Scientist: The target is the YDG domain of the Arabidopsis thaliana histone H3 lysine-9 methyltransferase SUVH5.

Target sequence: GTVPGVEVGDEFQYRMELNLLGIHRPSQSGIDYMKDDGGELVATSIVSSGGYNDVLDNSDVLIYTGQGGNVGKKKNNEPPKDQQLVTGNLALKNSINKKNPVRVIRGIKNTTLQSSVVAKNYVYDGLYLVEEYWEETGSHGKLVFKFKLRR

Starting minibinder: SKRRRIIKMLIAEELAKGNEEVIDFDADDDDGDEDDDDGDPYLRYKRKRYKKLRKKNQKRLEKLLQ

Structure prediction before any mutation:
């Protein structure tokens, strides 16, 4: 749901700010979730890593890639594997039928500074509904989940 | 808002204490481009520190809002 005192377009610098405001609680995970009254996981917020350009495009649709499967890990002793419908991925799937709102925060990595500090912004982009999900074969040949969210 | 101003103050205090590495803890955008060390003790330490600072500052926020 909405969070008092937080408006669409608001920017933040630190993950802990998102947590203290109650927008997005995890330190690392891009998907926050809770159990509903029936004990099912339902999503409450997501952080999208490529989202700044989507905000600039004024699109009301976001395609979000699921978590897991060692995406982004490149060592031989941790090979890519299929993503699983557990934890955050399951929560997003369950939110399709639950039709609960999901807060979307878009993260931007800013590397233009020559100092030792990489500036990062998070932009609150409002409430979305998860409409559907599907599977794709990633570039590594393994299953990834995609979720379509709409403002 | 008062809530946001208090949060900015709490973050500034943690920065002054040298805790920026914990409050600036980057989740690496869910794409999994994290540190490659499985069960890395440093990441485990940072996650625990983050949770501890979060709980402390949540309590301080609630007290200051009353």
């Amino acid at each position: 749901g909405t969070v008092p005192g937080v408006e669409v377009g608001d920017e933040f610098q630190y993950r802990m700010e998102l947590n203290l405001l109650g927008i997005h609680r995890p330190s690392q995970s891009g998907i926050d979730y809770m159990k509903d009254d029936g004990g099912e996981l339902v999503a409450t917020s997501i952080v999208s890593s490529g989202g700044y350009n989507d905000v600039l495009d004024n699109s009301d649709v976001l395609i979000y890639t699921g978590q897991g499967g060692n995406v982004g890990k490149k060592k031989n002793n941790e090979p890519p594997k299929d993503q699983q419908l557990v934890t955050g991925n399951l929560a997003l799937k369950n939110s399709i039928n639950k039709k609960n709102p999901v807060r979307v925060i878009r993260g931007i990595k800013n590397t233009t500074l020559q100092s030792s500090v990489v500036a990062k912004n998070y932009v609150y982009d409002g409430l979305y509904l998860v409409e559907e999900y599907w599977e794709e074969t990633g570039s590594h040949g393994k299953l990834v989940f995609k979720f379509k969210l709409r403002r | 808002s008062k809530r946001r101003r208090i949060i900015k103050m709490l973050i500034a205090e943690e920065l002054a204490k040298g805790n920026e590495e914990v409050i600036d803890f980057d989740a690496d955008d869910d794409d999994g481009d994290e540190d490659d060390d499985d069960g890395d003790p440093y990441l485990r330490y940072k996650r625990k520190r983050y949770k501890k600072l979060r709980k402390k500052n949540q309590k301080r926020l609630e007290k200051l809002l009353q």

Colleague: Every structure and outcome here is a computed prediction, not a laboratory measurement.

Scientist: The first round changes binder glutamine 58, which rests against target Leu20, to histidine. Is that an improvement?

Colleague: No, predicted binding is on par. His58 keeps that contact and hydrogen-bonds to target Asn19 as the binder shifts position. The starting design remains the current lead.

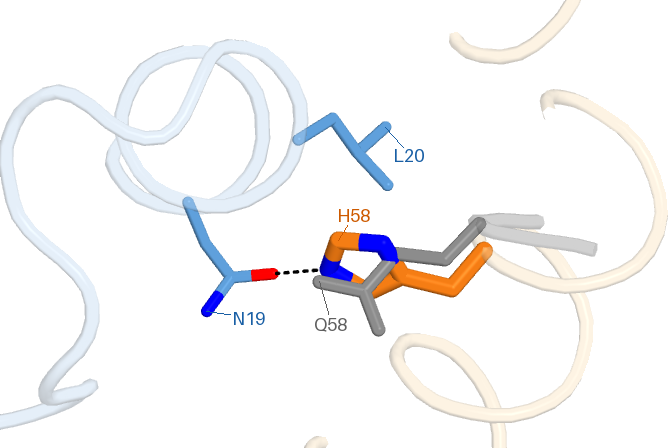
Glutamine 58 (gray) to histidine (orange), with target Asn19 and Leu20 in blue. Dashes in these pictures mark polar contacts in a single prediction; some don't hold up in repeat predictions, and the text doesn't count them.

Scientist: Binder Arg4 touches target Phe12 and forms a salt bridge with Asp10. Suppose we change arginine 4 to asparagine. Is the binder poorer?

Colleague: No, it is modelled as about as good. Asn4 only grazes target Gly5 and Leu21, but the binder shifts and its Arg3 gains backbone hydrogen bonds to the target, perhaps compensating. Arginine stays.

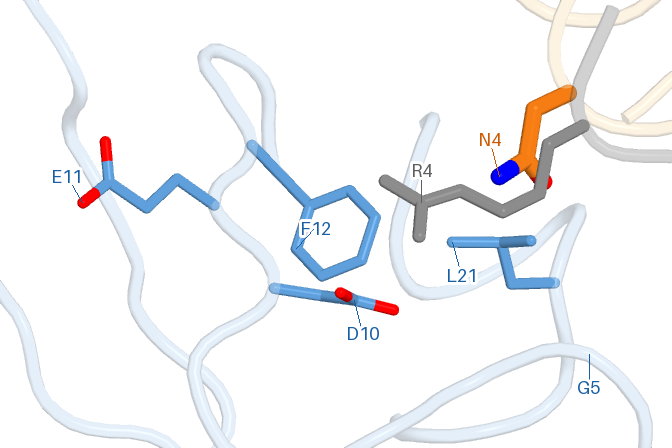
Arginine 4 to asparagine, near target Gly5, Asp10, Phe12 and Leu21.

Scientist: Binder Arg47 hydrogen-bonds to target Gln28. If we change arginine 47 to threonine, does binding suffer?

Colleague: No, it is predicted to hold steady. In a shifted pose, threonine bonds to the same partner, so arginine's charge seems dispensable. The current lead stands.

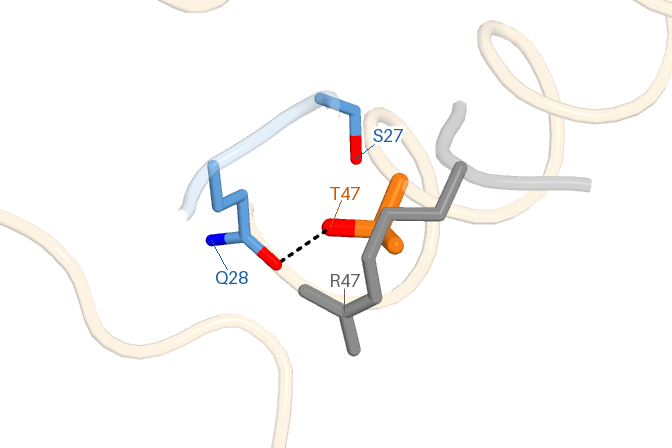
Arginine 47 to threonine, beside target Ser27 and Gln28.

Scientist: In the binder's second helix, Ile23 lies against target Tyr14 and Met16. Is isoleucine 23 to leucine an improvement?

Colleague: Yes, a predicted improvement, and it becomes the current lead. Leu23 keeps both contacts and adds a backbone-to-backbone hydrogen bond with target Met16. Binder Glu20 and Asp24 also gain bonds to target Tyr14 and Arg15, respectively. Moving the side chain's branch outward may let the backbones settle together.

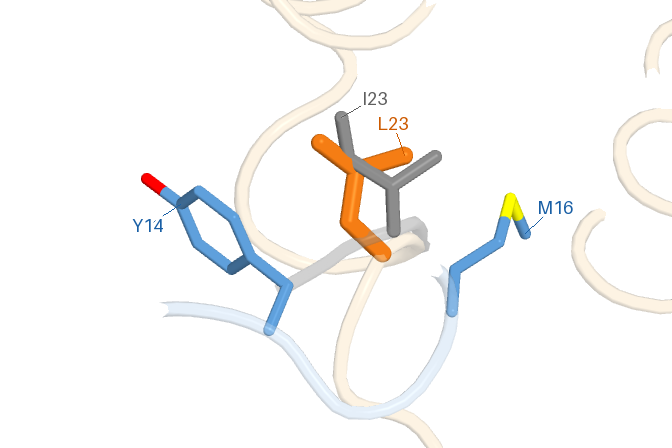
Isoleucine 23 to leucine, with target Tyr14 and Met16.

Scientist: Binder Leu53 just brushes target Met16. Suppose we change leucine 53 to valine. Is binding poorer?

Colleague: No, it is expected to be about as good. Val53 sits against that methionine, but binder Leu23 loses its backbone bond there, possibly an even trade. Leucine stays.

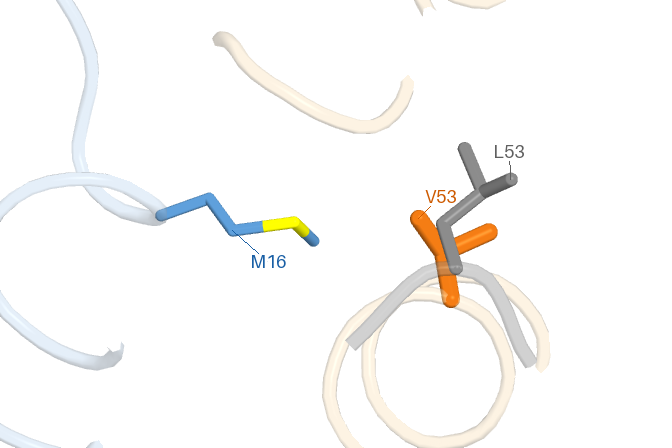
Leucine 53 to valine, beside target Met16.

Scientist: Binder Asp26 has no steady partner, while Tyr50 lies on target Met16 and Ser27. If we change aspartate 26 to tyrosine and tyrosine 50 to glutamine, does binding suffer?

Colleague: Yes, predicted binding suffers, so neither is kept. Tyr26 reaches target Arg15, Gln28 and Ser49, while Gln50 hydrogen-bonds to target Ser27 and Gln28 but leaves Met16. Losing the ring against that greasy methionine may be the cost, though either change could be responsible.

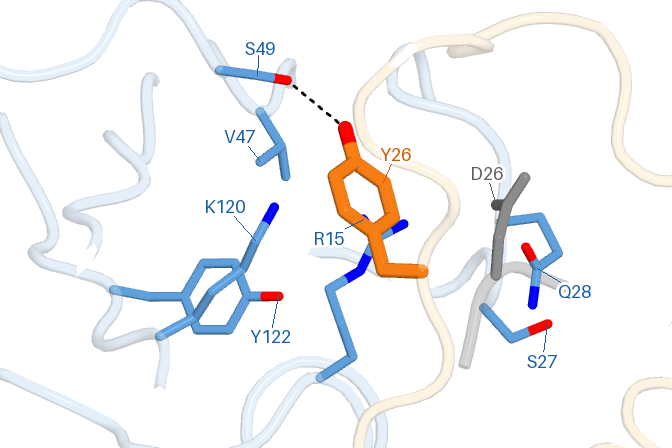
Aspartate 26 to tyrosine near target Arg15, Gln28 and Ser49, with the old binder overlaid on the new pose.

Scientist: Glu34, in the binder's acidic loop, has no steady target contact. Is glutamate 34 to aspartate an improvement?

Colleague: Yes, a slight one in the prediction, and it joins the current lead. Asp34 nestles against target Pro26, Ser27 and Gln28 and hydrogen-bonds to the backbone from Ser27 to Ser29. The shorter side chain may position its carboxylate better for that loop.

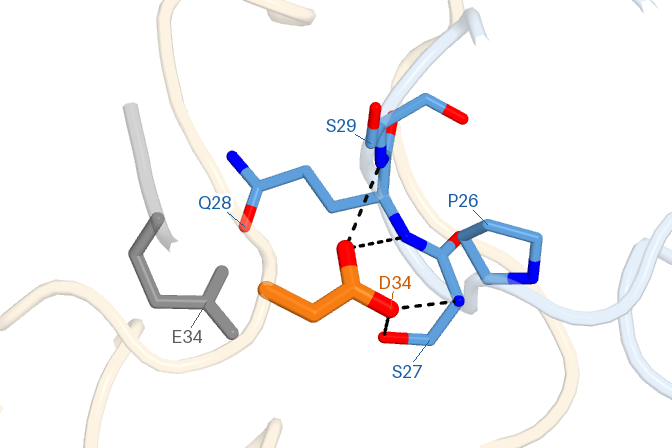
Glutamate 34 to aspartate along target Pro26 to Ser29, with the old binder overlaid on the new pose.

Scientist: Binder Asp30 skims target Gln28 and Gly68, and binder Arg54 leans on target Met16 and Asn19. Suppose we change aspartate 30 to glutamate and arginine 54 to glutamine. Is the binder poorer?

Colleague: No, it is predicted to be far better, and both carry forward. Glu30 forms a salt bridge with target Arg15, while Gln54 keeps the old contacts and hydrogen-bonds to target Asn19. Longer reach and a well-matched amide may both help, but their shares cannot be separated.

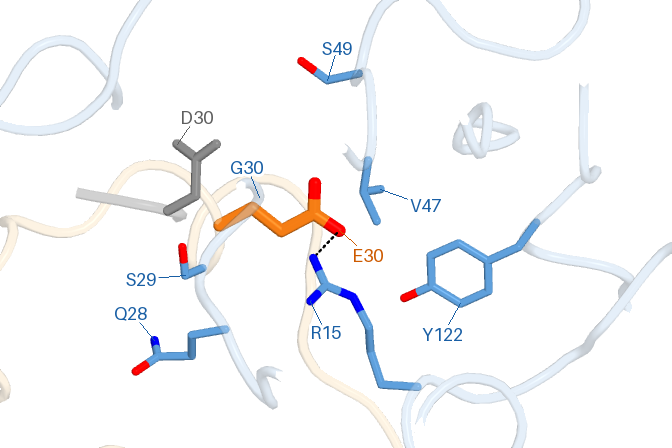
Aspartate 30 to glutamate, near target Arg15, Gln28, Ser49 and Tyr122.

Scientist: Binder Gly39 has no steady partner, and Gln54 has that bond to target Asn19. If we change glycine 39 to aspartate and glutamine 54 to leucine, does binding suffer?

Colleague: Yes, modelled binding suffers, and both are dropped. Leu54 adds contact with target Leu20 but cannot make the hydrogen bond, while Asp39 approaches the similarly negative target Glu78. Either could account for the decline.

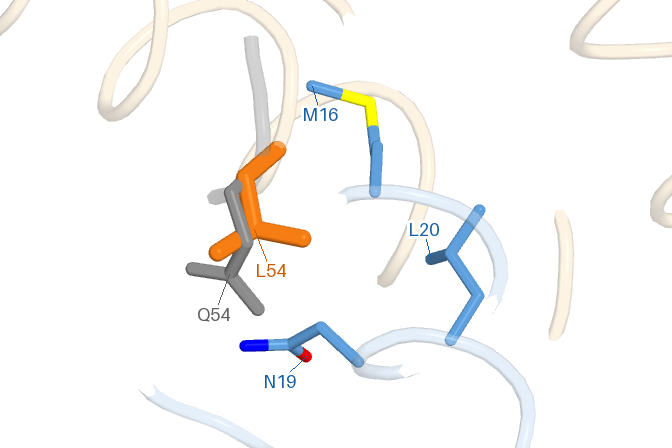
Glutamine 54 to leucine, with target Met16, Asn19 and Leu20.

Scientist: Binder Asp26 is still unengaged, while Asp29 touches target Gln28 and bonds to it through its own backbone. Is aspartate 26 to glycine, with aspartate 29 to asparagine, an improvement?

Colleague: No, predicted binding is on par. The binder shifts, Gly26 gains a backbone bond with target Ser27, and Asn29 keeps its contact but loses the bond. These effects may cancel, and neither change is kept.

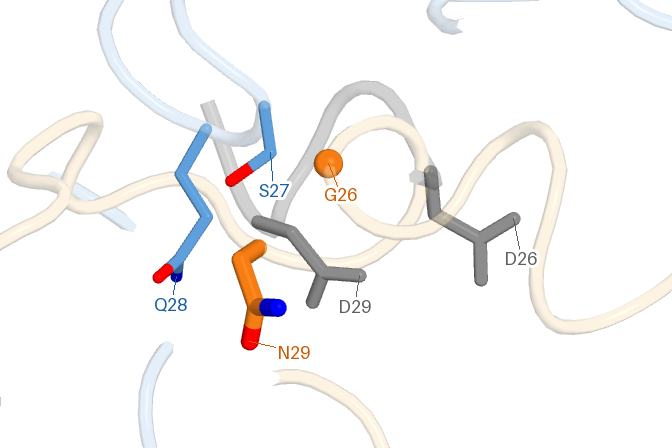
Aspartate 26 to glycine and aspartate 29 to asparagine, near target Ser27 and Gln28.

Scientist: Binder Asp24 touches target Tyr14 and hydrogen-bonds to target Tyr122 and the Arg15 backbone. Suppose we change aspartate 24 to glutamate. Is binding poorer?

Colleague: No, it is computed to be about as good. Glu24 makes the same contacts, suggesting either length fits. The current lead stands.

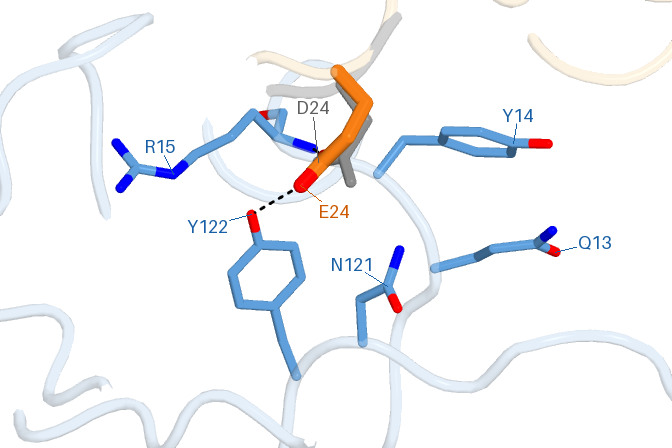
Aspartate 24 to glutamate, with target Tyr14, Arg15 and Tyr122.

Scientist: Ile7, in the binder's first helix, meets target Leu20 and Leu21. If we change isoleucine 7 to valine, does binding suffer?

Colleague: No, predicted binding actually improves slightly, so valine is kept. It retains both leucines and also touches target Glu17. A smaller hydrophobic group may let the helix sit more snugly.

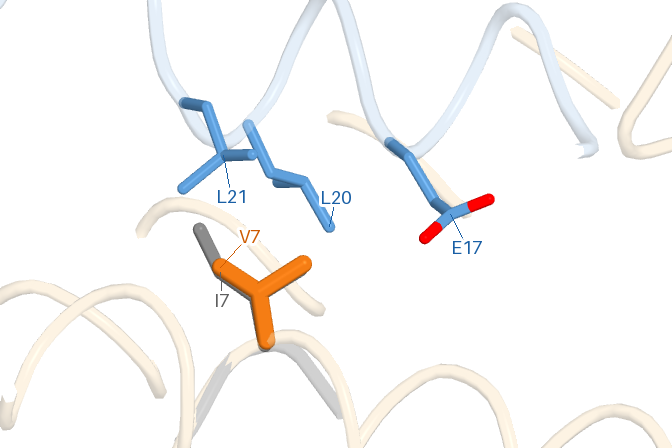
Isoleucine 7 to valine, beside target Glu17, Leu20 and Leu21.

Scientist: Binder Phe25 rests on target Ser27 and Gln28. Is phenylalanine 25 to tyrosine an improvement?

Colleague: No, it is a predicted step backward, so phenylalanine stays. Tyr25 touches the same residues, so its own contacts don't explain this. Elsewhere, binder Tyr50 loses its bond to the target Arg15 backbone, and binder Lys8 nears target Lys120, which may contribute.

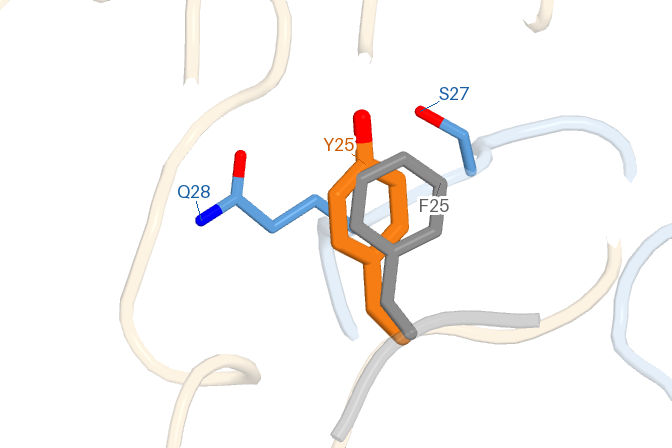
Phenylalanine 25 to tyrosine, with target Ser27 and Gln28.

Scientist: Binder Asp34 bonds along target Ser27 to Ser29. Suppose we change aspartate 34 to glutamate, its original identity. Is the binder poorer?

Colleague: No, it is modelled as about as good, and aspartate stays. Glu34 trades that loop for a salt bridge with target Lys81, perhaps compensating. Aspartate's earlier advantage therefore looks small and dependent on context.

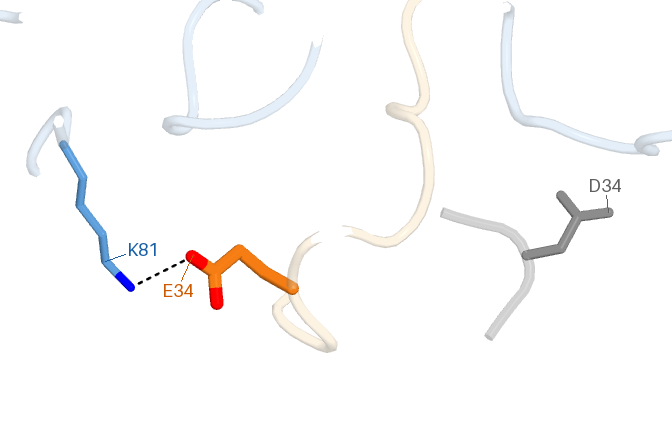
Aspartate 34 to glutamate near target Lys81, with the old binder overlaid on the new pose.

Scientist: Binder Asp28 makes no lasting target contact. If we change aspartate 28 to glutamate, does binding suffer?

Colleague: No, it is expected to hold steady. Glu28 only brushes target Gly72 and Lys75, probably too lightly to matter. The current lead stands.

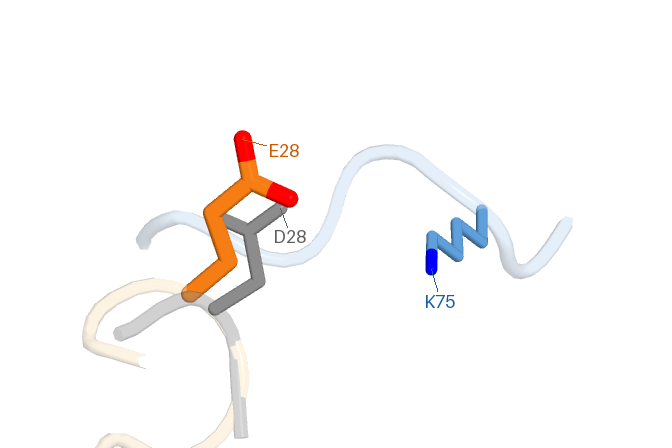
Aspartate 28 to glutamate, near target Lys75.

Scientist: Which design is best overall?

Colleague: The one carrying Val7, Leu23, Glu30, Asp34 and Gln54. It is predicted to bind far better than the start, with a confidently modelled interface.

Its sequence: SKRRRIVKMLIAEELAKGNEEVLDFDADDEDGDDDDDDGDPYLRYKRKRYKKLQKKNQKRLEKLLQ

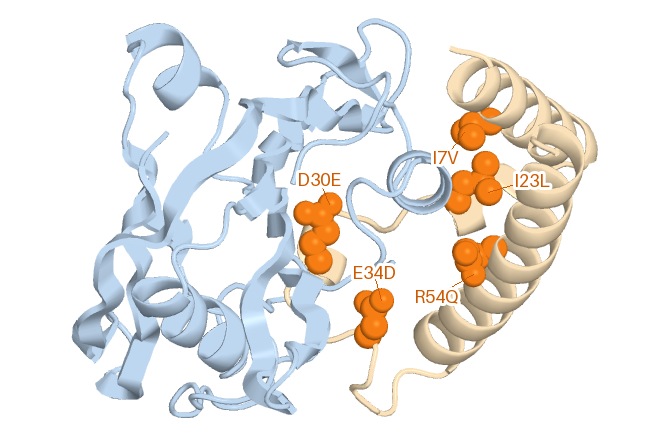
The final complex, with the target pale blue, the binder pale orange and side chains that differ from the start as orange spheres.

Scientist: What does this target want from a binder?

Colleague: The predictions favor hydrophobic side chains against target Tyr14, Met16, Leu20 and Leu21, supplied by binder Val7, Ile11, Leu23 and Tyr50, with Leu23 also pairing backbone to backbone. Alongside these, they favor the combination of glutamate at binder position 30, reaching target Arg15, and glutamine at 54, bonding to target Asn19. The target loop around Ser27 and Gln28 suits binder Phe25 and, marginally, Asp34.

They argue against tyrosine at binder position 25 and against two paired changes: tyrosine at 26 with glutamine at 50, and aspartate at 39 with leucine at 54. An extra hydrogen bond alone, as with binder His58, need not improve predicted binding.